Nanobody mutations against an SseB N-terminal domain protein

The target is an SseB protein N-terminal domain-containing protein from Streptomycetaceae, possibly just one domain of it.

Target sequence: MYAIRLELVPPPVADGCPEAAGAGPVRALLLRLPLDGARVCHARVREDGDGLVAVCFLTSSSLLAAEWALRAGARALVGPEGPLAGWSVARCEADPWFALGRWQDRARS

Starting nanobody: QLQLVESGGGLVQAGGSMRLSCAASRNIDNLVTGWHRQAPGKQRELVAKIYEVFIRYADSVKGRFTISRDNTKNTVYLQMNSLKVEDTAVYYCAATNYPRGITYWGQGTQVTVSS

Computed backbone of the complex, before any changes:
Amino acid sequence: MYAIRLELVPPPVADGCPEAAGAGPVRALLLRLPLDGARVCHARVREDGDGLVAVCFLTSSSLLAAEWALRAGARALVGPEGPLAGWSVARCEADPWFALGRWQDRARS
Amino acid sequence: QLQLVESGGGLVQAGGSMRLSCAASRNIDNLVTGWHRQAPGKQRELVAKIYEVFIRYADSVKGRFTISRDNTKNTVYLQMNSLKVEDTAVYYCAATNYPRGITYWGQGTQVTVSS
């Protein structure tokens, strides 16, 4: 299972527009995201400044395949036909903390 | 196959209101649904789209139009208030099966706003 960091930024809120949804609804979208050769098994989503930071845990054949699959899925989400049309993908790459293999050490310190 | 049927269009005076409905032939829970419009001589443009709590409006209709969806009736609504002559167009219901981007279209309903 591979951990991929995904950073999403909503469009600017204009007067009279509904607000962008928070972390909960976005987490639900990510867990249901259909991907080729991959699946989002778990996701942690938090607000960070004007955007959202997600760490997605994927089953895939490789880390590179997991990154590619999630990047393609995120582009579909924010594309003109997607549920997050008008949002942008600021980052989609392997999570540095899991790539360094130091998750357990951080949790104890 | 998904069929979309619009209703509620017609003639209305400027400043008036109108509600469009779009009935889907099957479950729409996992589809991005919405409304587009095409005025004479113009390209089709997005009016509004809805998926769960995620809603987006075109700038030209913000504050005047409200999209909603009733998943139990497989129906999408567009409430149009403070109508302007510029809102005159054929309005199309659309539903998209993301991420593959297959879009199903209704036949369209004419909305005419007279001064």

The modelled site on the target spans two helical stretches, Pro25 to Arg32 and Ala76 to Leu77, and the loops after them, Leu33 to Pro34 and Pro80 to Ala85. However plausible, all structures and binding effects here are computed, not measured. Mutations always belong to the binder, and numbering runs sequentially along each chain, without an antibody scheme.

The starting nanobody is the current lead, and its pose is too uncertain to assign contacts. Judge the Phe54Tyr design, mutated in CDR2: does predicted binding drop?

Result: Yes, it drops. The pose stays uncertain, so contacts cannot explain the cost of the added hydroxyl.

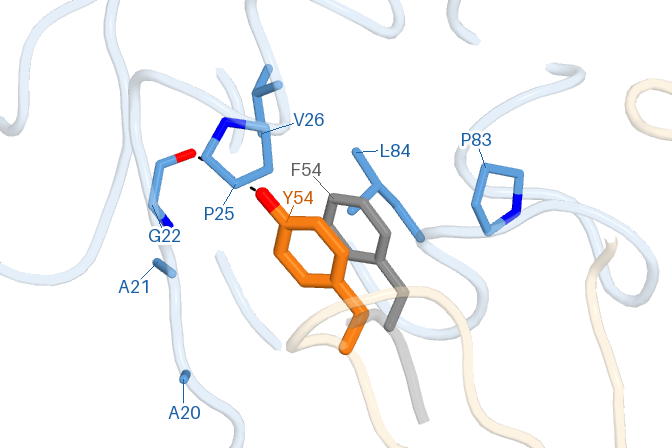
Phe54Tyr near target Pro25, Val26 and Leu84, with the old side chain gray, the new one orange and target residues blue. Here and below, any dashes link polar atoms that lie close in one sampled model; the text counts only contacts that most of the models share.

Phe54Ser replaces the same ring with a small polar group. How is this design predicted to fare against the current lead?

Result: It fares worse. No reliable pose emerges, though losing nonpolar surface is a possible cause.

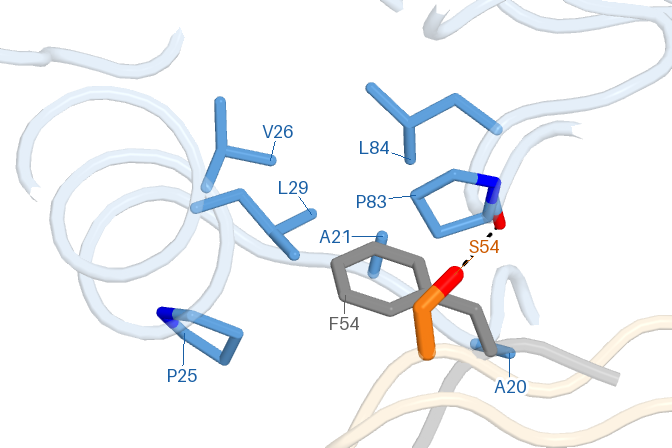
Phe54Ser with target Pro25, Leu29 and Leu84.

Tyr98Lys puts a flexible, positive side chain in place of a CDR3 ring whose partners are undetermined. Is the design likely to gain or lose affinity?

Result: It is predicted to lose affinity. There are no dependable contacts to show why.

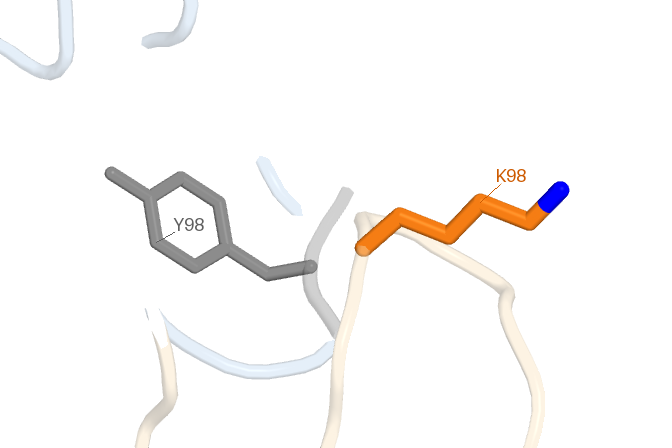
Tyr98Lys, with the old binder overlaid on the new pose and no target residue near enough to draw.

Tyr51 in CDR2 also has no assignable contacts. Is modelled binding impaired by Tyr51Leu?

Result: No, it is about preserved, and the current lead stays. The pose remains unsettled, but leucine may retain enough of tyrosine's hydrophobic character.

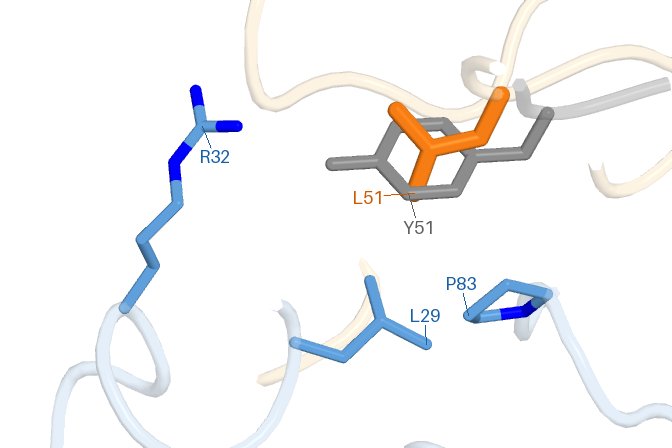
Tyr51Leu with target Leu29, Arg32 and Pro83.

Arg56Glu + Arg100Met removes positive charges from CDR2 and CDR3, neither with known partners. Is this design a weaker or stronger partner for the target?

Result: Weaker, the prediction suggests. The pose is still unreliable, and neither mutation can be blamed alone.

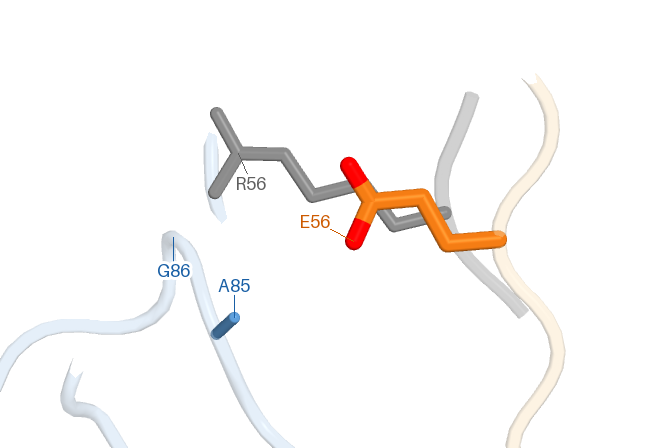
Arg56Glu with target Ala85 and Gly86.

Tyr98Leu keeps this CDR3 position hydrophobic but removes its ring and hydroxyl. Judge the design: does predicted binding drop?

Result: Yes, it drops. Contacts remain unknown, but hydrophobicity alone seems insufficient here.

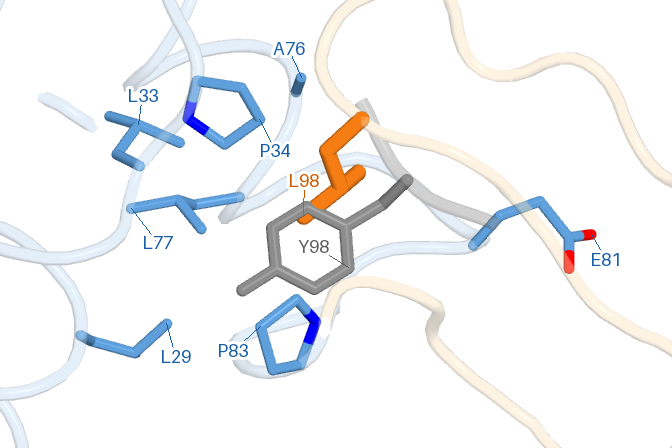
Tyr98Leu with target Leu33, Leu77 and Pro83.

Pro99Ile replaces a CDR3 proline, which has no assigned contacts, with a branched hydrophobic residue. How is the design predicted to fare?

Result: It fares far better and becomes the current lead. A credible pose appears, with Ile99 against target Pro34. The gain may come from this nonpolar contact, from freeing the backbone of proline's constraint, or both.

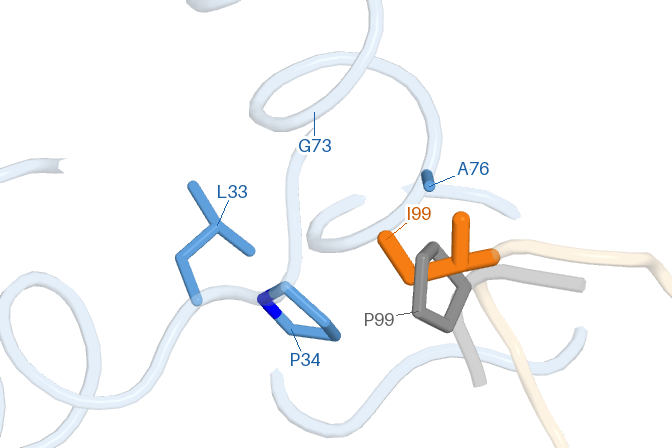
Pro99Ile with target Leu33, Pro34 and Ala76.

Binder Asp29 in CDR1 makes a backbone hydrogen bond to target Arg32. Is Asp29Ile likely to gain or lose affinity?

Result: Likely neither; predicted affinity holds, and Asp29 stays. Isoleucine rests against target Arg32, perhaps exchanging one modest interaction for another.

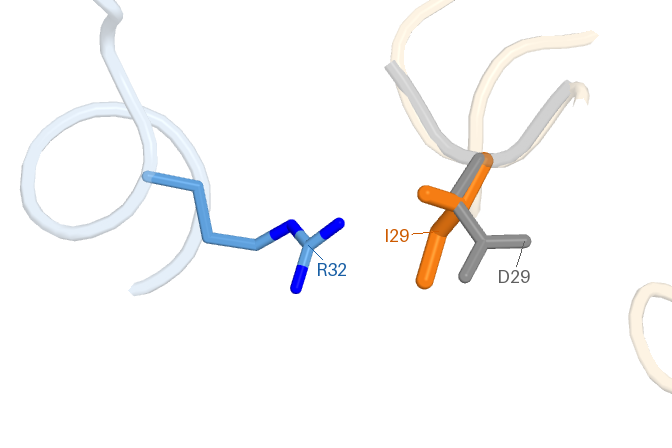
Asp29Ile with target Arg32.

In the current lead, Phe54 nestles among target Pro25, Val26, Leu29 and Leu84. Is modelled binding impaired by Phe54Met?

Result: Yes, severely. Methionine reaches target Ala21 and keeps the other partners except Val26, while binder Lys49 loses its hydrogen bond to the backbone of target Pro80. A flexible chain probably fills this hydrophobic patch less well than a flat ring.

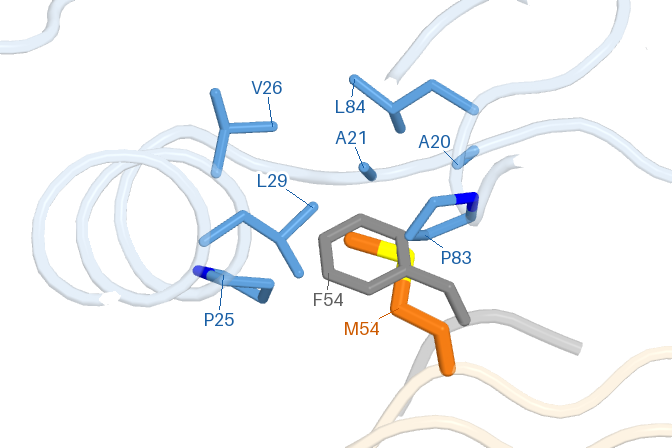
Phe54Met with target Ala21, Pro25, Val26, Leu29 and Leu84.

Binder Arg56 in CDR2 hydrogen-bonds to the backbone of target Ala85. Does Arg56Gln make a weaker or stronger partner?

Result: Stronger, by prediction, and it becomes the current lead. Glutamine only grazes target Pro18 and Ala85, so the contacts do not explain the gain.

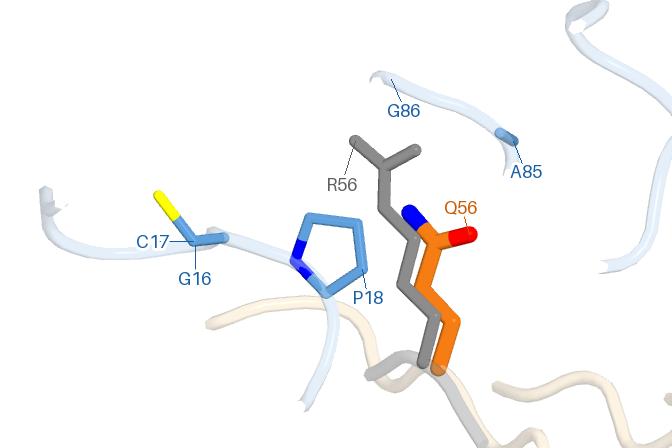
Arg56Gln with target Pro18 and Ala85.

Binder Tyr98 lies against target Leu33, Ala76, Leu77, Glu81, Gly82 and Pro83. Judge Tyr98Ile: does predicted binding drop?

Result: Yes, it drops steeply, and the pose becomes uncertain. A short, branched side chain probably cannot span helix and loop as tyrosine does.

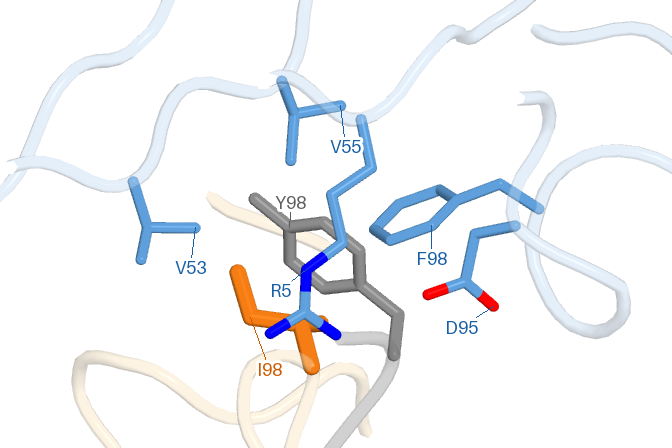
Tyr98Ile, with the old binder overlaid on the new pose, near target Arg5, Val53, Val55, Asp95 and Phe98.

Tyr98Trp offers those same tyrosine partners a larger aromatic group. How is it predicted to fare against the current lead?

Result: It fares far worse, with no trustworthy pose. Aromatic character alone seems inadequate, so tyrosine's particular shape, and possibly its hydroxyl, may matter.

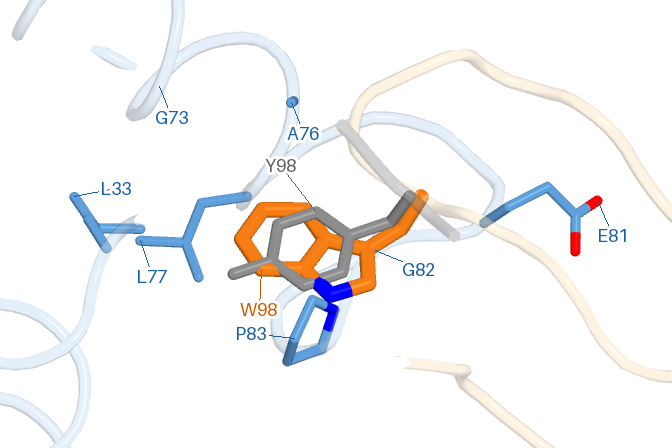
Tyr98Trp with target Leu33, Leu77, Glu81 and Pro83.

Binder Glu52 in CDR2 forms a salt bridge with target Arg32, while binder Arg100 has no lasting contact. Is Glu52Asp + Arg100Thr likely to gain or lose affinity?

Result: It is predicted to gain affinity, and both mutations join the current lead. Asp52 keeps the salt bridge, and Thr100 likewise finds no steady partner. The shorter acid may hold the bridge with less flexibility, but either mutation could account for the gain.

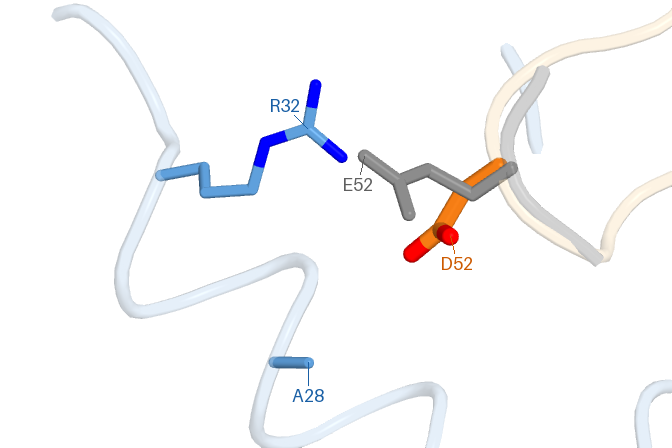
Glu52Asp with target Ala28 and Arg32.

Binder Phe54 now touches target Pro25, Val26, Leu29, Pro83 and Leu84. Is modelled binding impaired by Phe54Leu?

Result: Yes, it is impaired. On the target, leucine keeps Leu29 and Pro83 but trades the rest for Pro18 and Ala21. Since tyrosine, serine and methionine also rank lower, the patch appears to prefer a wholly nonpolar ring.

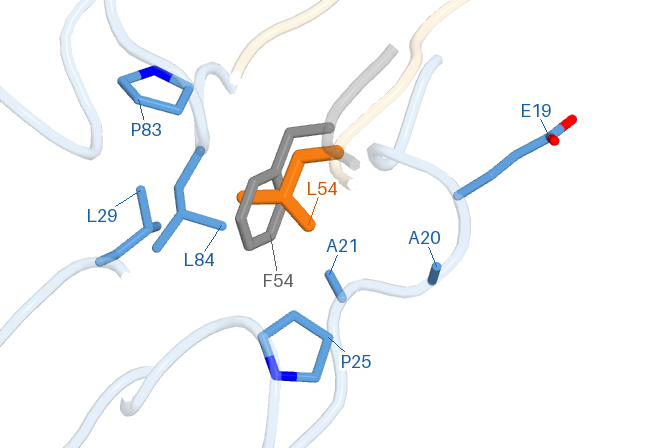
Phe54Leu with target Ala21, Pro25, Leu29 and Pro83.

Binder Val32 in CDR1 lightly brushes target Glu81, Gly82 and Pro83. Does Val32Lys make a weaker or stronger partner?

Result: Much weaker, the prediction suggests, and the binder can no longer be placed reliably. Despite the nearby target glutamate, there may be too little room for a long, charged side chain.

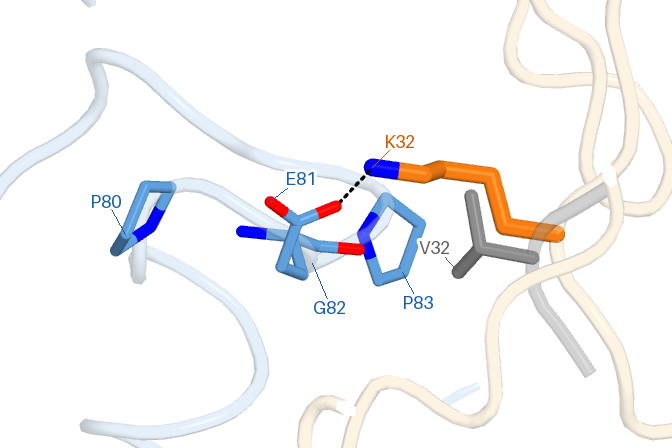
Val32Lys with target Glu81, Gly82 and Pro83.

Binder Tyr51 rests on target Leu29 and Pro83. Is Tyr51Asn likely to gain or lose affinity?

Result: It is predicted to lose a great deal, and the pose is unresolved. Small, polar asparagine probably covers these nonpolar partners poorly. That fits leucine's tolerance here, although that comparison used the starting nanobody.

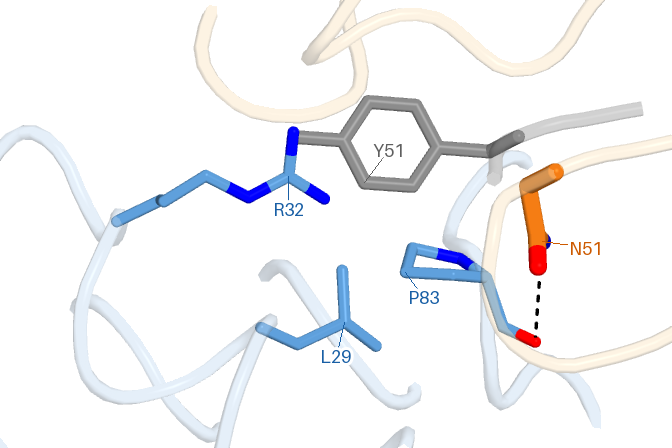
Tyr51Asn with target Leu29, Arg32 and Pro83.

Binder Lys49 in CDR2 hydrogen-bonds to the backbone of target Pro80, and binder Thr96 in CDR3 leans on target Glu81. Is modelled binding impaired by Lys49Tyr + Thr96Ser?

Result: Yes, greatly, leaving no dependable pose. Losing lysine's amino group, adding a bulky ring or removing threonine's methyl could each disturb the fit to this loop, and their effects cannot be separated.

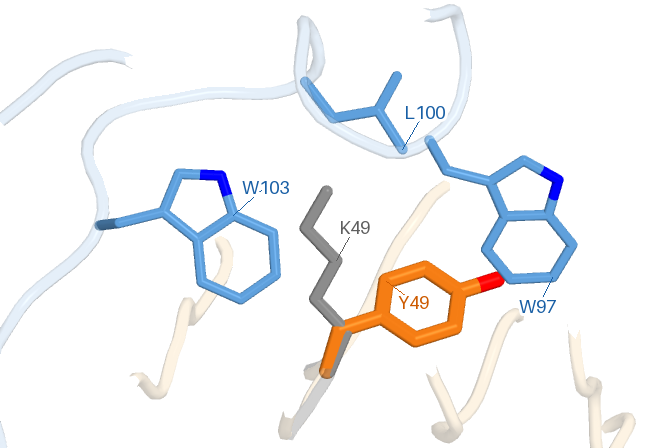
Lys49Tyr, with the old binder overlaid on the new pose, near target Trp97, Leu100 and Trp103.

With Asp52 and Thr100 in the current lead, Tyr98 still contacts target Leu33, Ala76, Leu77 and Glu81 to Pro83. Judge Tyr98Ile in this setting: does predicted binding drop?

Result: Yes, it again drops steeply, with an uncertain pose. The mutations elsewhere apparently cannot make up for the lost ring.

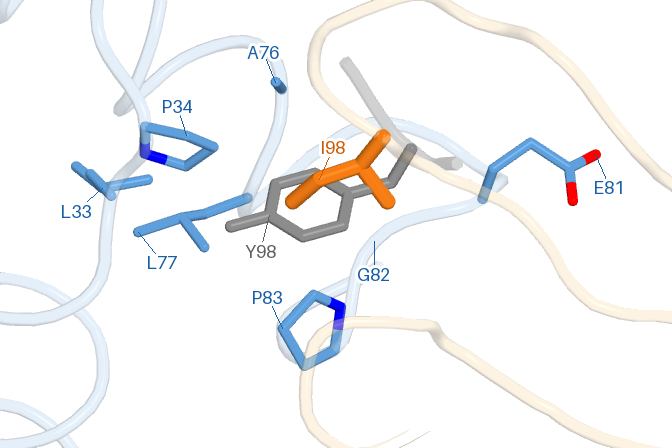
Tyr98Ile with target Leu33, Ala76, Leu77 and Pro83.

The best design overall carries Glu52Asp + Arg56Gln + Pro99Ile + Arg100Thr. It is predicted to bind far better than the starting nanobody, with moderate confidence in its interface.

Final sequence: QLQLVESGGGLVQAGGSMRLSCAASRNIDNLVTGWHRQAPGKQRELVAKIYDVFIQYADSVKGRFTISRDNTKNTVYLQMNSLKVEDTAVYYCAATNYITGITYWGQGTQVTVSS

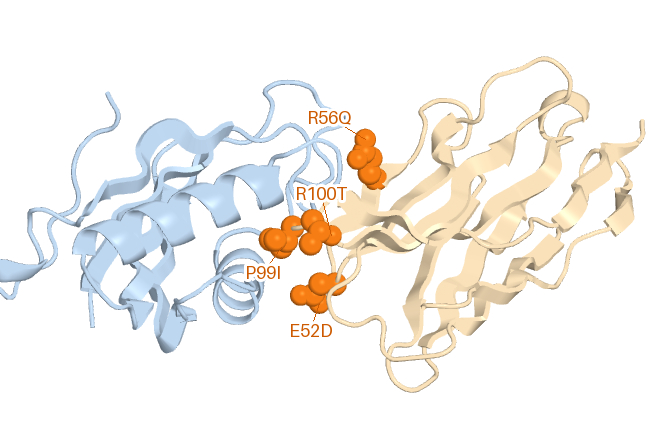
The final complex, with the target pale blue, the binder pale orange and side chains that differ from the start as orange spheres.

The predictions favor a binder built around two aromatic residues: Phe54 on the target patch around Pro25, Val26, Leu29 and Leu84, and Tyr98 between target Leu33, Leu77 and the Glu81 to Pro83 loop. They also favor isoleucine at binder position 99, against target Pro34, and a sizeable hydrophobic side chain at 51, over target Leu29 and Pro83.

Around this core, the favored design meets target Arg32 with a salt bridge from binder Asp52 and hydrogen bonds from binder Asp29 and Asn30, although framework Arg69 brings a like charge close by. It keeps binder Lys49 and Thr96 against the target loop, with glutamine at 56 and the jointly introduced Asp52 and Thr100.

The predictions argue against replacing binder Phe54 or Tyr98, even with the other aromatics tried. They also disfavor proline at 99, a small polar residue at 51, lysine at 32, and the pairs Lys49Tyr + Thr96Ser and Arg56Glu + Arg100Met.